Researcher: The target is a bacterial DNA binding HTH domain-containing protein.

Target sequence: MEIYPIRAHRIHIVITLDLREFQQQQEKDFLQTSLQQAKFNQKKAAELLGLTYHQLRALLKKHQI

Starting nanobody, numbered sequentially along the chain: QVQLQESGGGLVQPGGSLRLSCIASGRTISDDLLGWFRQVPGKERTFVSGISASSSVIYYVNSVKGRFTISRDRAKNTVYLQMNSLKPEDTAVYYCAASSFETGDTYWGQGTQVTVSS

Modeller: All structures and outcomes here are computed, not measured by experiment.

Researcher: I'm planning to mutate the nanobody's Ser52 to Thr. What happens to binding?

Modeller: Predicted binding decreases. This CDR2 residue keeps its contact with target Ile65 and reaches Phe40, but binder Gly104 loses its backbone hydrogen bond to target Tyr53, which may outweigh the gain. The starting design remains the template, the best so far, on which each step builds.

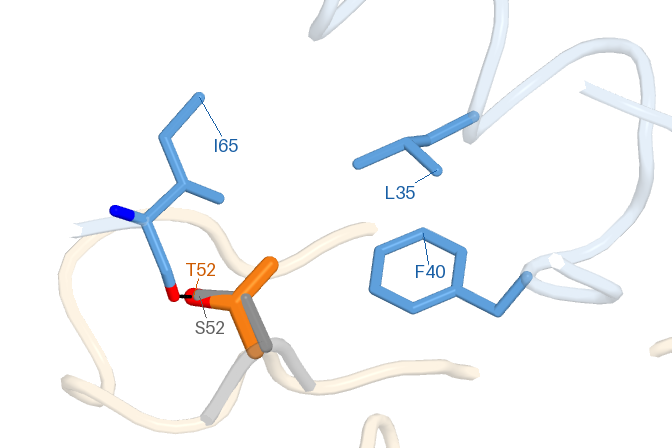
Ser52 to Thr, with the old side chain gray, the new one orange, and target Leu35, Phe40 and Ile65 blue. Here and below, any dashes link polar atoms that lie close in one sampled model; only those that persist from model to model count as bonds in the text.

Researcher: Is binding enhanced by combining Leu33 to Ile, Leu34 to Ile, Ile51 to Phe and Tyr59 to Phe?

Modeller: No, it is predicted to diminish. In CDR1, residue 33 trades target Gln42 for Ile65, while residues 34 and 51 make little contact either way. In CDR2, residue 59 leaves target Gln36 and Phe40 for Gln32. No single mutation can be blamed.

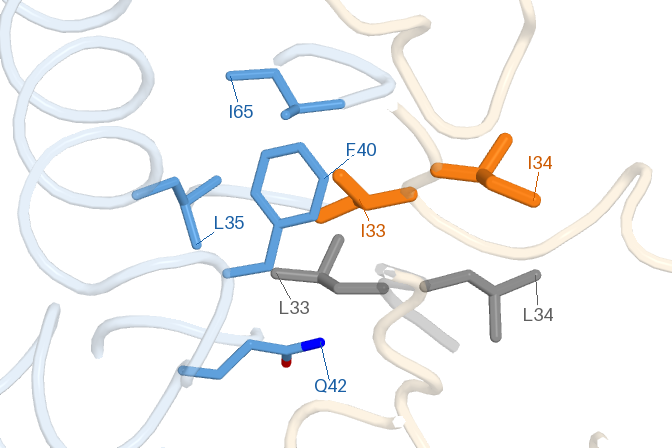
Leu33 to Ile and Leu34 to Ile, with target Leu35, Phe40, Gln42 and Ile65.

Researcher: Does Val57 to Ile leave binding unchanged?

Modeller: No, modelled binding goes up, and Ile57 enters the template. Both side chains rest against target Gln32, Phe40 and Ile65, so the extra carbon may let CDR2 fill this largely hydrophobic patch more snugly.

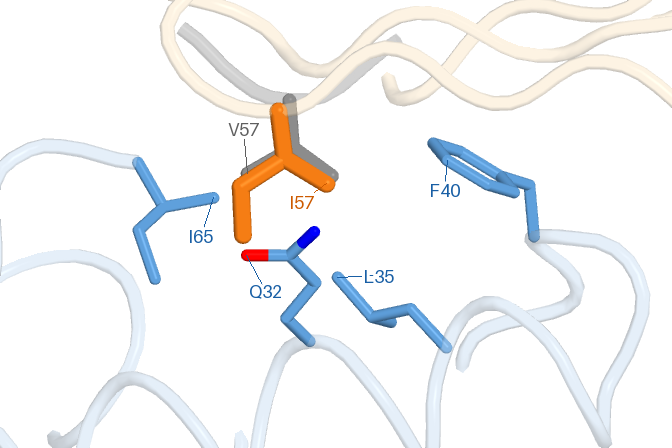
Val57 to Ile, with target Gln32, Leu35, Phe40 and Ile65.

Researcher: Should Ala53 to Tyr go into the affinity-maturation round?

Modeller: No; it is predicted to undermine binding severely. Ala53 in CDR2 makes a backbone hydrogen bond with target Ile65, whereas the variant has no reliable placement. A large ring probably cannot fit where the chains run so close.

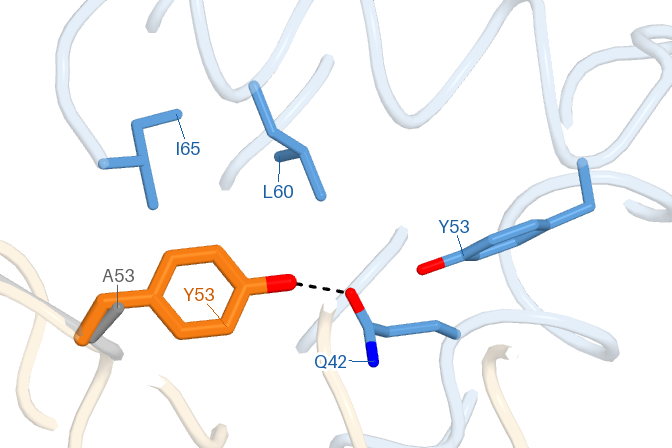
Ala53 to Tyr, with target Gln42, Tyr53, Leu60 and Ile65.

Researcher: I'm planning Ser99 to Tyr, Ser100 to Leu, Glu102 to Phe and Gly104 to Trp. What happens?

Modeller: Predicted binding decreases sharply. The original CDR3 residues hydrogen-bond through their backbones to target Gln42, Tyr53 and Arg57, and Glu102 forms a salt bridge with that arginine. No convincing complex emerges afterward, perhaps because the added bulk holds the loop away.

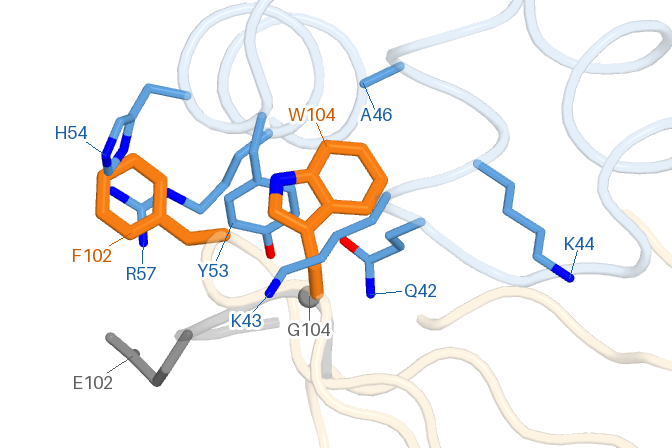
Glu102 to Phe and Gly104 to Trp laid onto the template's pose, with target Gln42, Tyr53 and Arg57.

Researcher: Is binding enhanced by Gly104 to Thr alone?

Modeller: No, computed binding is diminished. Threonine lies against target Tyr53 but gives up glycine's backbone hydrogen bond to it. CDR2 also loses hydrogen bonds to target Ile65, and new contacts from binder Ser56 and Phe101 apparently don't compensate. Glycine's flexibility may suit this loop.

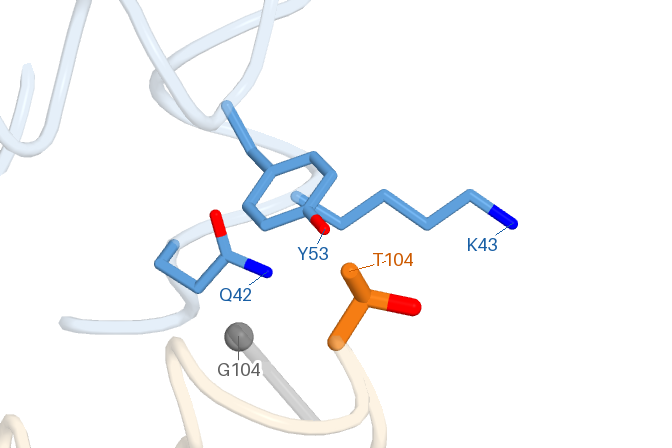
Gly104 to Thr, with target Gln42, Lys43 and Tyr53.

Researcher: Do Leu33 to Asn, Ala53 to Pro, Ser55 to Gly and Ser99 to Asp together leave binding unchanged?

Modeller: Yes, predicted binding is about the same, so the template stays. Asp99 adds contact with target Asn41 and a hydrogen bond to Gln42. However, Asn33 keeps only target Phe40, and Pro53 touches target Ile65 without the backbone hydrogen bond. Gains and losses may cancel.

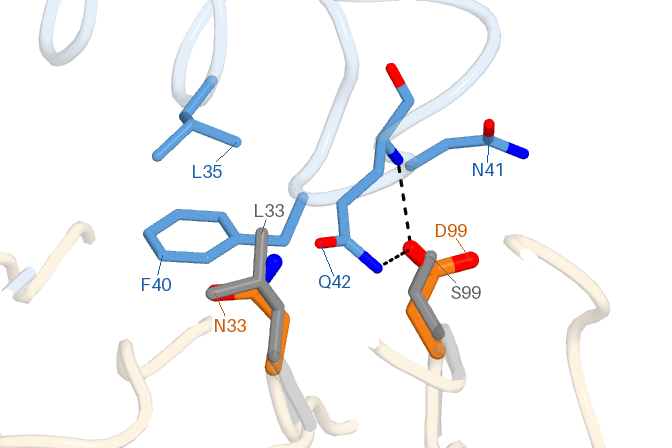
Ser99 to Asp and Leu33 to Asn, with target Leu35, Phe40, Asn41 and Gln42.

Researcher: Should Ile51 to Phe, Ser55 to Trp, Glu102 to Trp and Thr103 to Trp go forward?

Modeller: No; they seem to undermine binding badly in the prediction, which finds no dependable pose. Residues 51, 55 and 103 only graze the target in the template, but Glu102 pairs with target Arg57. Lost charge, added bulk or both could be responsible.

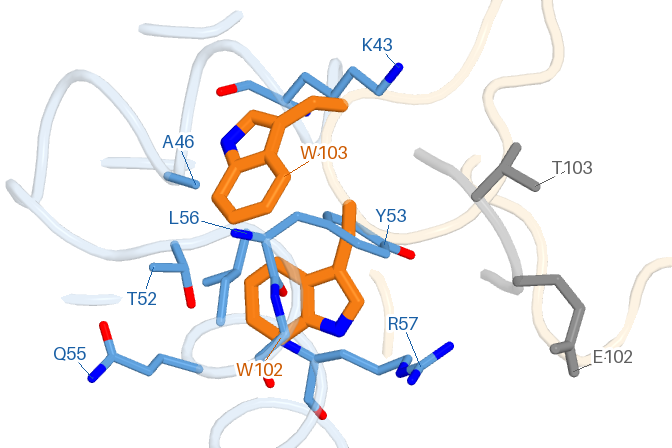
Glu102 to Trp and Thr103 to Trp laid onto the template's pose, with target Lys43, Tyr53 and Arg57.

Researcher: What happens if I introduce Ala53 to Asn, Ile57 to Gln, Phe101 to Val and Glu102 to Trp?

Modeller: Expected binding decreases. The nanobody shifts, and polar Gln57 leaves the patch around target Phe40 for Lys28. Residue 53 loses its hydrogen bond to target Ile65, while residues 101 and 102 lose their packing and salt bridge with target Arg57.

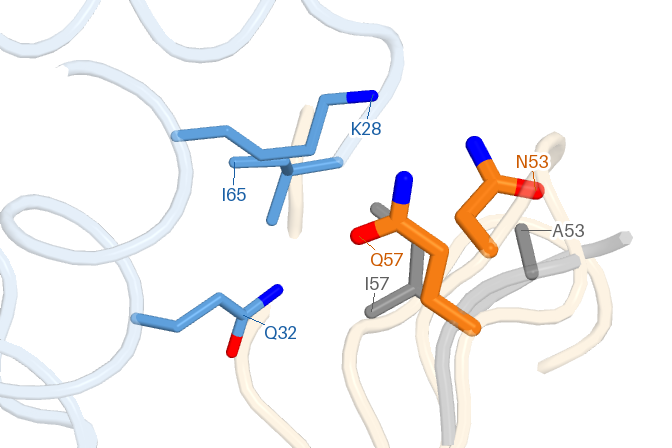
Ile57 to Gln and Ala53 to Asn, with the old binder laid onto the new pose beside target Lys28, Gln32 and Ile65.

Researcher: Is binding enhanced by Leu33 to Ala?

Modeller: Yes, it is enhanced in the prediction, and Ala33 joins the template. It lets go of target Leu35 but keeps Phe40 and Gln42. Binder Ser99 now presses against Gln42 too, although CDR2 sheds hydrogen bonds to target Ile65. A smaller side chain may let CDR3 settle closer.

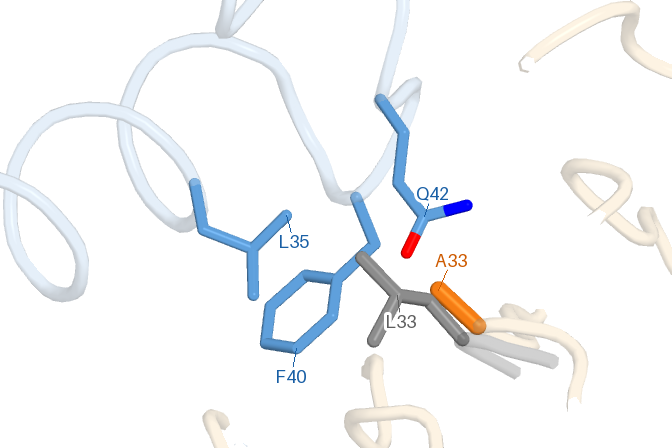
Leu33 to Ala, with target Leu35, Phe40 and Gln42.

Researcher: Does Ser54 to Arg leave binding unchanged?

Modeller: No, predicted binding goes down steeply. This CDR2 serine hydrogen-bonds to the backbone of target Gln64 and touches Ile65. With arginine the placement becomes uncertain, so there are no new contacts to explain the drop.

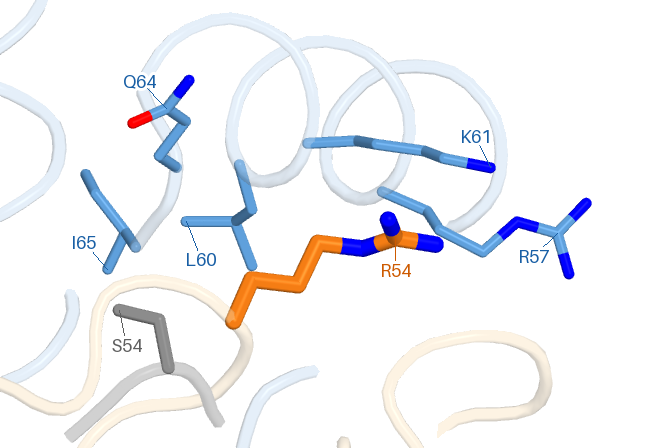
Ser54 to Arg laid onto the template's pose, with target Lys61, Gln64 and Ile65.

Researcher: Should Thr103 to Asn go into the maturation round?

Modeller: It's optional; modelled binding seems unaffected, and the template keeps threonine. Either CDR3 residue only brushes target Lys43 and Tyr53. Binder Glu102 loses its salt bridge to target Arg57, suggesting that this pairing is dispensable.

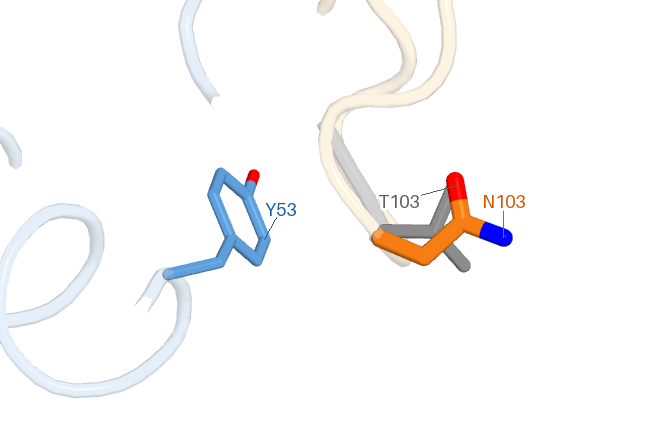
Thr103 to Asn, with target Tyr53.

Researcher: I'm planning Ser99 to Phe. What happens to binding?

Modeller: It is predicted to fall greatly. Serine nestles against target Gln42, hydrogen-bonding to its backbone and side chain, while the variant finds no credible pose. A phenyl ring lacks serine's hydroxyl and is probably too large here.

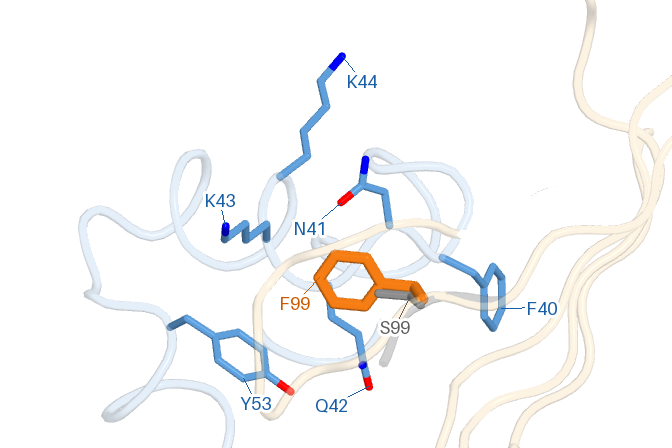
Ser99 to Phe laid onto the template's pose, with target Asn41, Gln42 and Lys43.

Researcher: Is binding enhanced by Ser54 to Arg, Ser55 to Gly, Ile57 to Val and Ser99 to Asn together?

Modeller: Yes, predicted binding is enhanced, and this becomes the template. Asn99 keeps the hydrogen bonds to target Gln42 and reaches Asn41. Arg54 lies against target Gln64 and Ile65, bonding to the latter backbone to backbone, and Val57 adds target Gln36. Gly55 makes no lasting contact, but its flexibility might explain why arginine is now tolerated. This step isolates none of them.

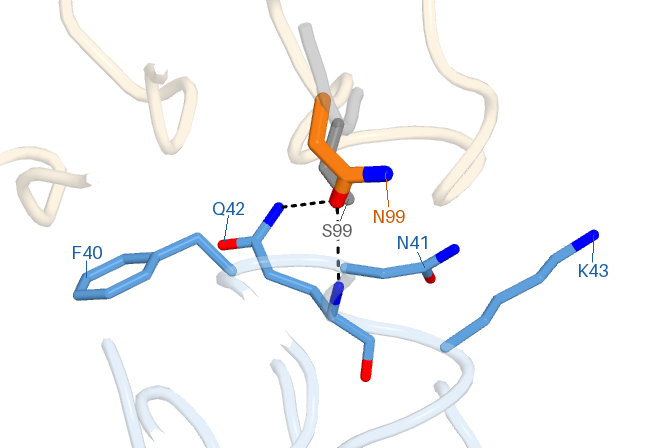
Ser99 to Asn, with target Phe40, Asn41, Gln42 and Lys43.

Researcher: Does reverting Arg54 to Ser leave binding unchanged?

Modeller: Yes, computed binding is essentially unchanged. Serine still touches target Ile65 and regains its hydrogen bond to Gln64. Arginine therefore seems unnecessary for the previous gain, though it stays in the template.

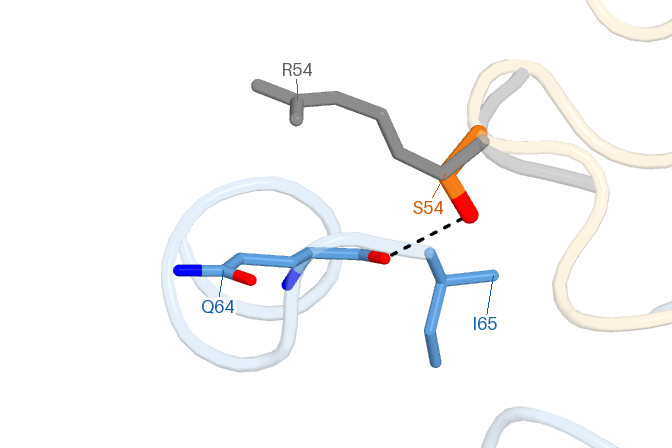
Arg54 to Ser, with target Gln64 and Ile65.

Researcher: Should Asn99 to Ala go forward?

Modeller: No; it is expected to weaken binding greatly. Alanine still touches target Gln42 but loses the hydrogen bonds to it and the contact with Asn41. Being small is apparently insufficient here without a polar group.

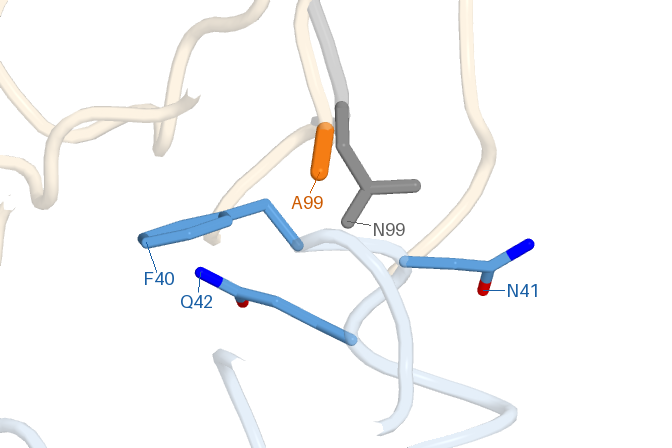
Asn99 to Ala, with target Phe40, Asn41 and Gln42.

Researcher: I'm planning Ala33 to Leu, Ile51 to Val, Tyr59 to Leu and Thr103 to Ile. What happens?

Modeller: Predicted binding decreases. Leu33 regains target Leu35, residues 51 and 59 keep their partners, and residue 103 loses a backbone hydrogen bond to target Lys43. Binder Phe101 also leaves target Leu60. The result fits the earlier preference for Ala33, though any of these mutations could contribute.

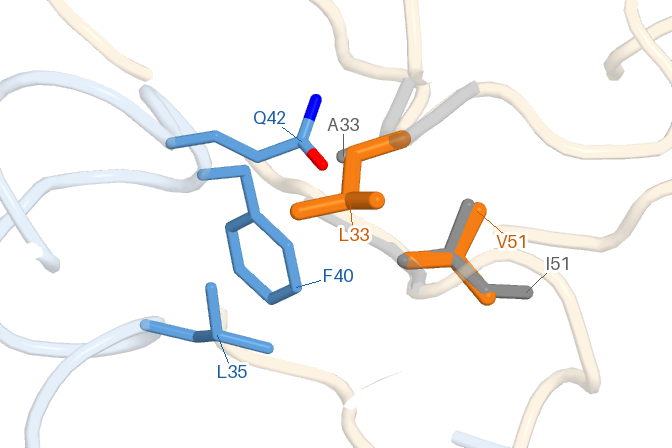
Ala33 to Leu and Ile51 to Val, with target Leu35, Phe40 and Gln42.

Researcher: Is binding enhanced by Asp105 to Glu?

Modeller: No, it is essentially unaltered in the prediction, so aspartate stays. The longer CDR3 side chain loses the salt bridge to target Lys43, which suggests that this bridge contributes little.

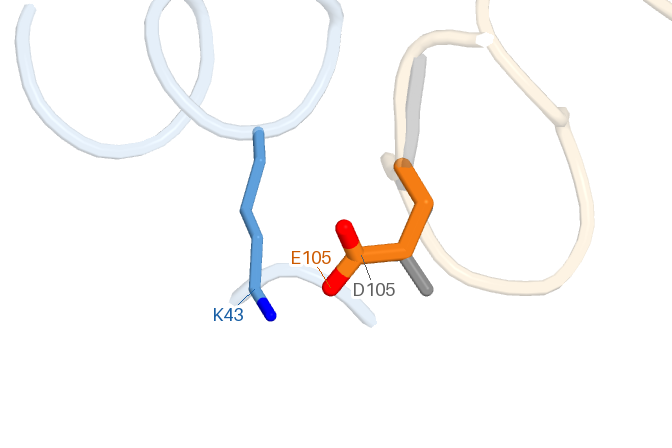
Asp105 to Glu, with target Lys43.

Researcher: Do Leu34 to Arg, Ile58 to Val, Tyr59 to Asn and Asn99 to Gln leave binding unchanged?

Modeller: No, modelled binding goes far down, with no trustworthy pose. In the template, Ile58 and Tyr59 hold target Gln36, Tyr59 covers target Phe40, and Leu34 hardly reaches it. Losing the ring, adding a charge or lengthening residue 99 beside target Gln42 could each be harmful.

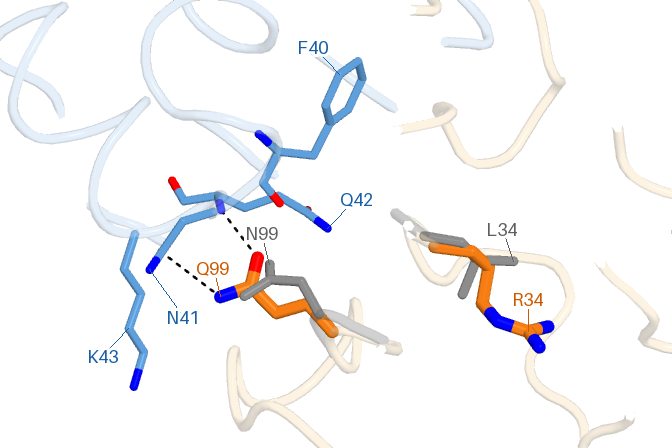
Asn99 to Gln and Leu34 to Arg, with target Phe40, Asn41, Gln42 and Lys43.

Researcher: Which design is best overall?

Modeller: The one carrying Leu33 to Ala, Ser54 to Arg, Ser55 to Gly and Ser99 to Asn, with residue 57 back to valine. It is predicted to bind far better than the start, with a confidently modelled interface.

Its sequence is: QVQLQESGGGLVQPGGSLRLSCIASGRTISDDALGWFRQVPGKERTFVSGISARGSVIYYVNSVKGRFTISRDRAKNTVYLQMNSLKPEDTAVYYCAANSFETGDTYWGQGTQVTVSS

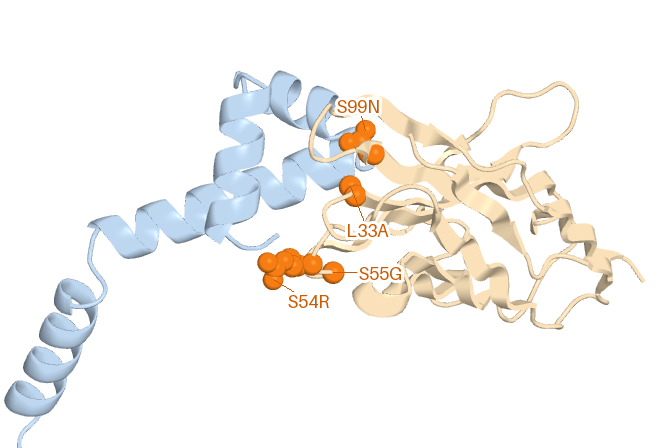
The whole final complex, with the target pale blue, the binder pale orange and side chains that differ from the start as orange spheres.

Researcher: What does this target want from a binder?

Modeller: The predictions favor a compact, hydrogen-bonding side chain at binder position 99, facing target Asn41 and Gln42. The best design uses asparagine, and serine and aspartate also make the bonds, while alanine and phenylalanine fare very poorly. The rest of CDR3 holds target Gln42, Lys43, Tyr53 and Arg57 largely through its backbone, with glycine preferred to threonine at 104 and Phe101 lying on target Arg57, Leu60 and Lys61. This loop's salt bridges seem individually less important.

Around target Phe40, they favor a hydrophobic surround from the binder: small Ala33, valine or isoleucine at 57, and the rings of Tyr59 and framework Phe47. Near target Ile65, they favor keeping binder Ser52 and Ala53 small. Position 54 accepts serine, while arginine is tolerated only alongside the mutations that include Gly55. Above all, they argue against a large aromatic at 53 or 99, and against loading CDR3 with bulky side chains.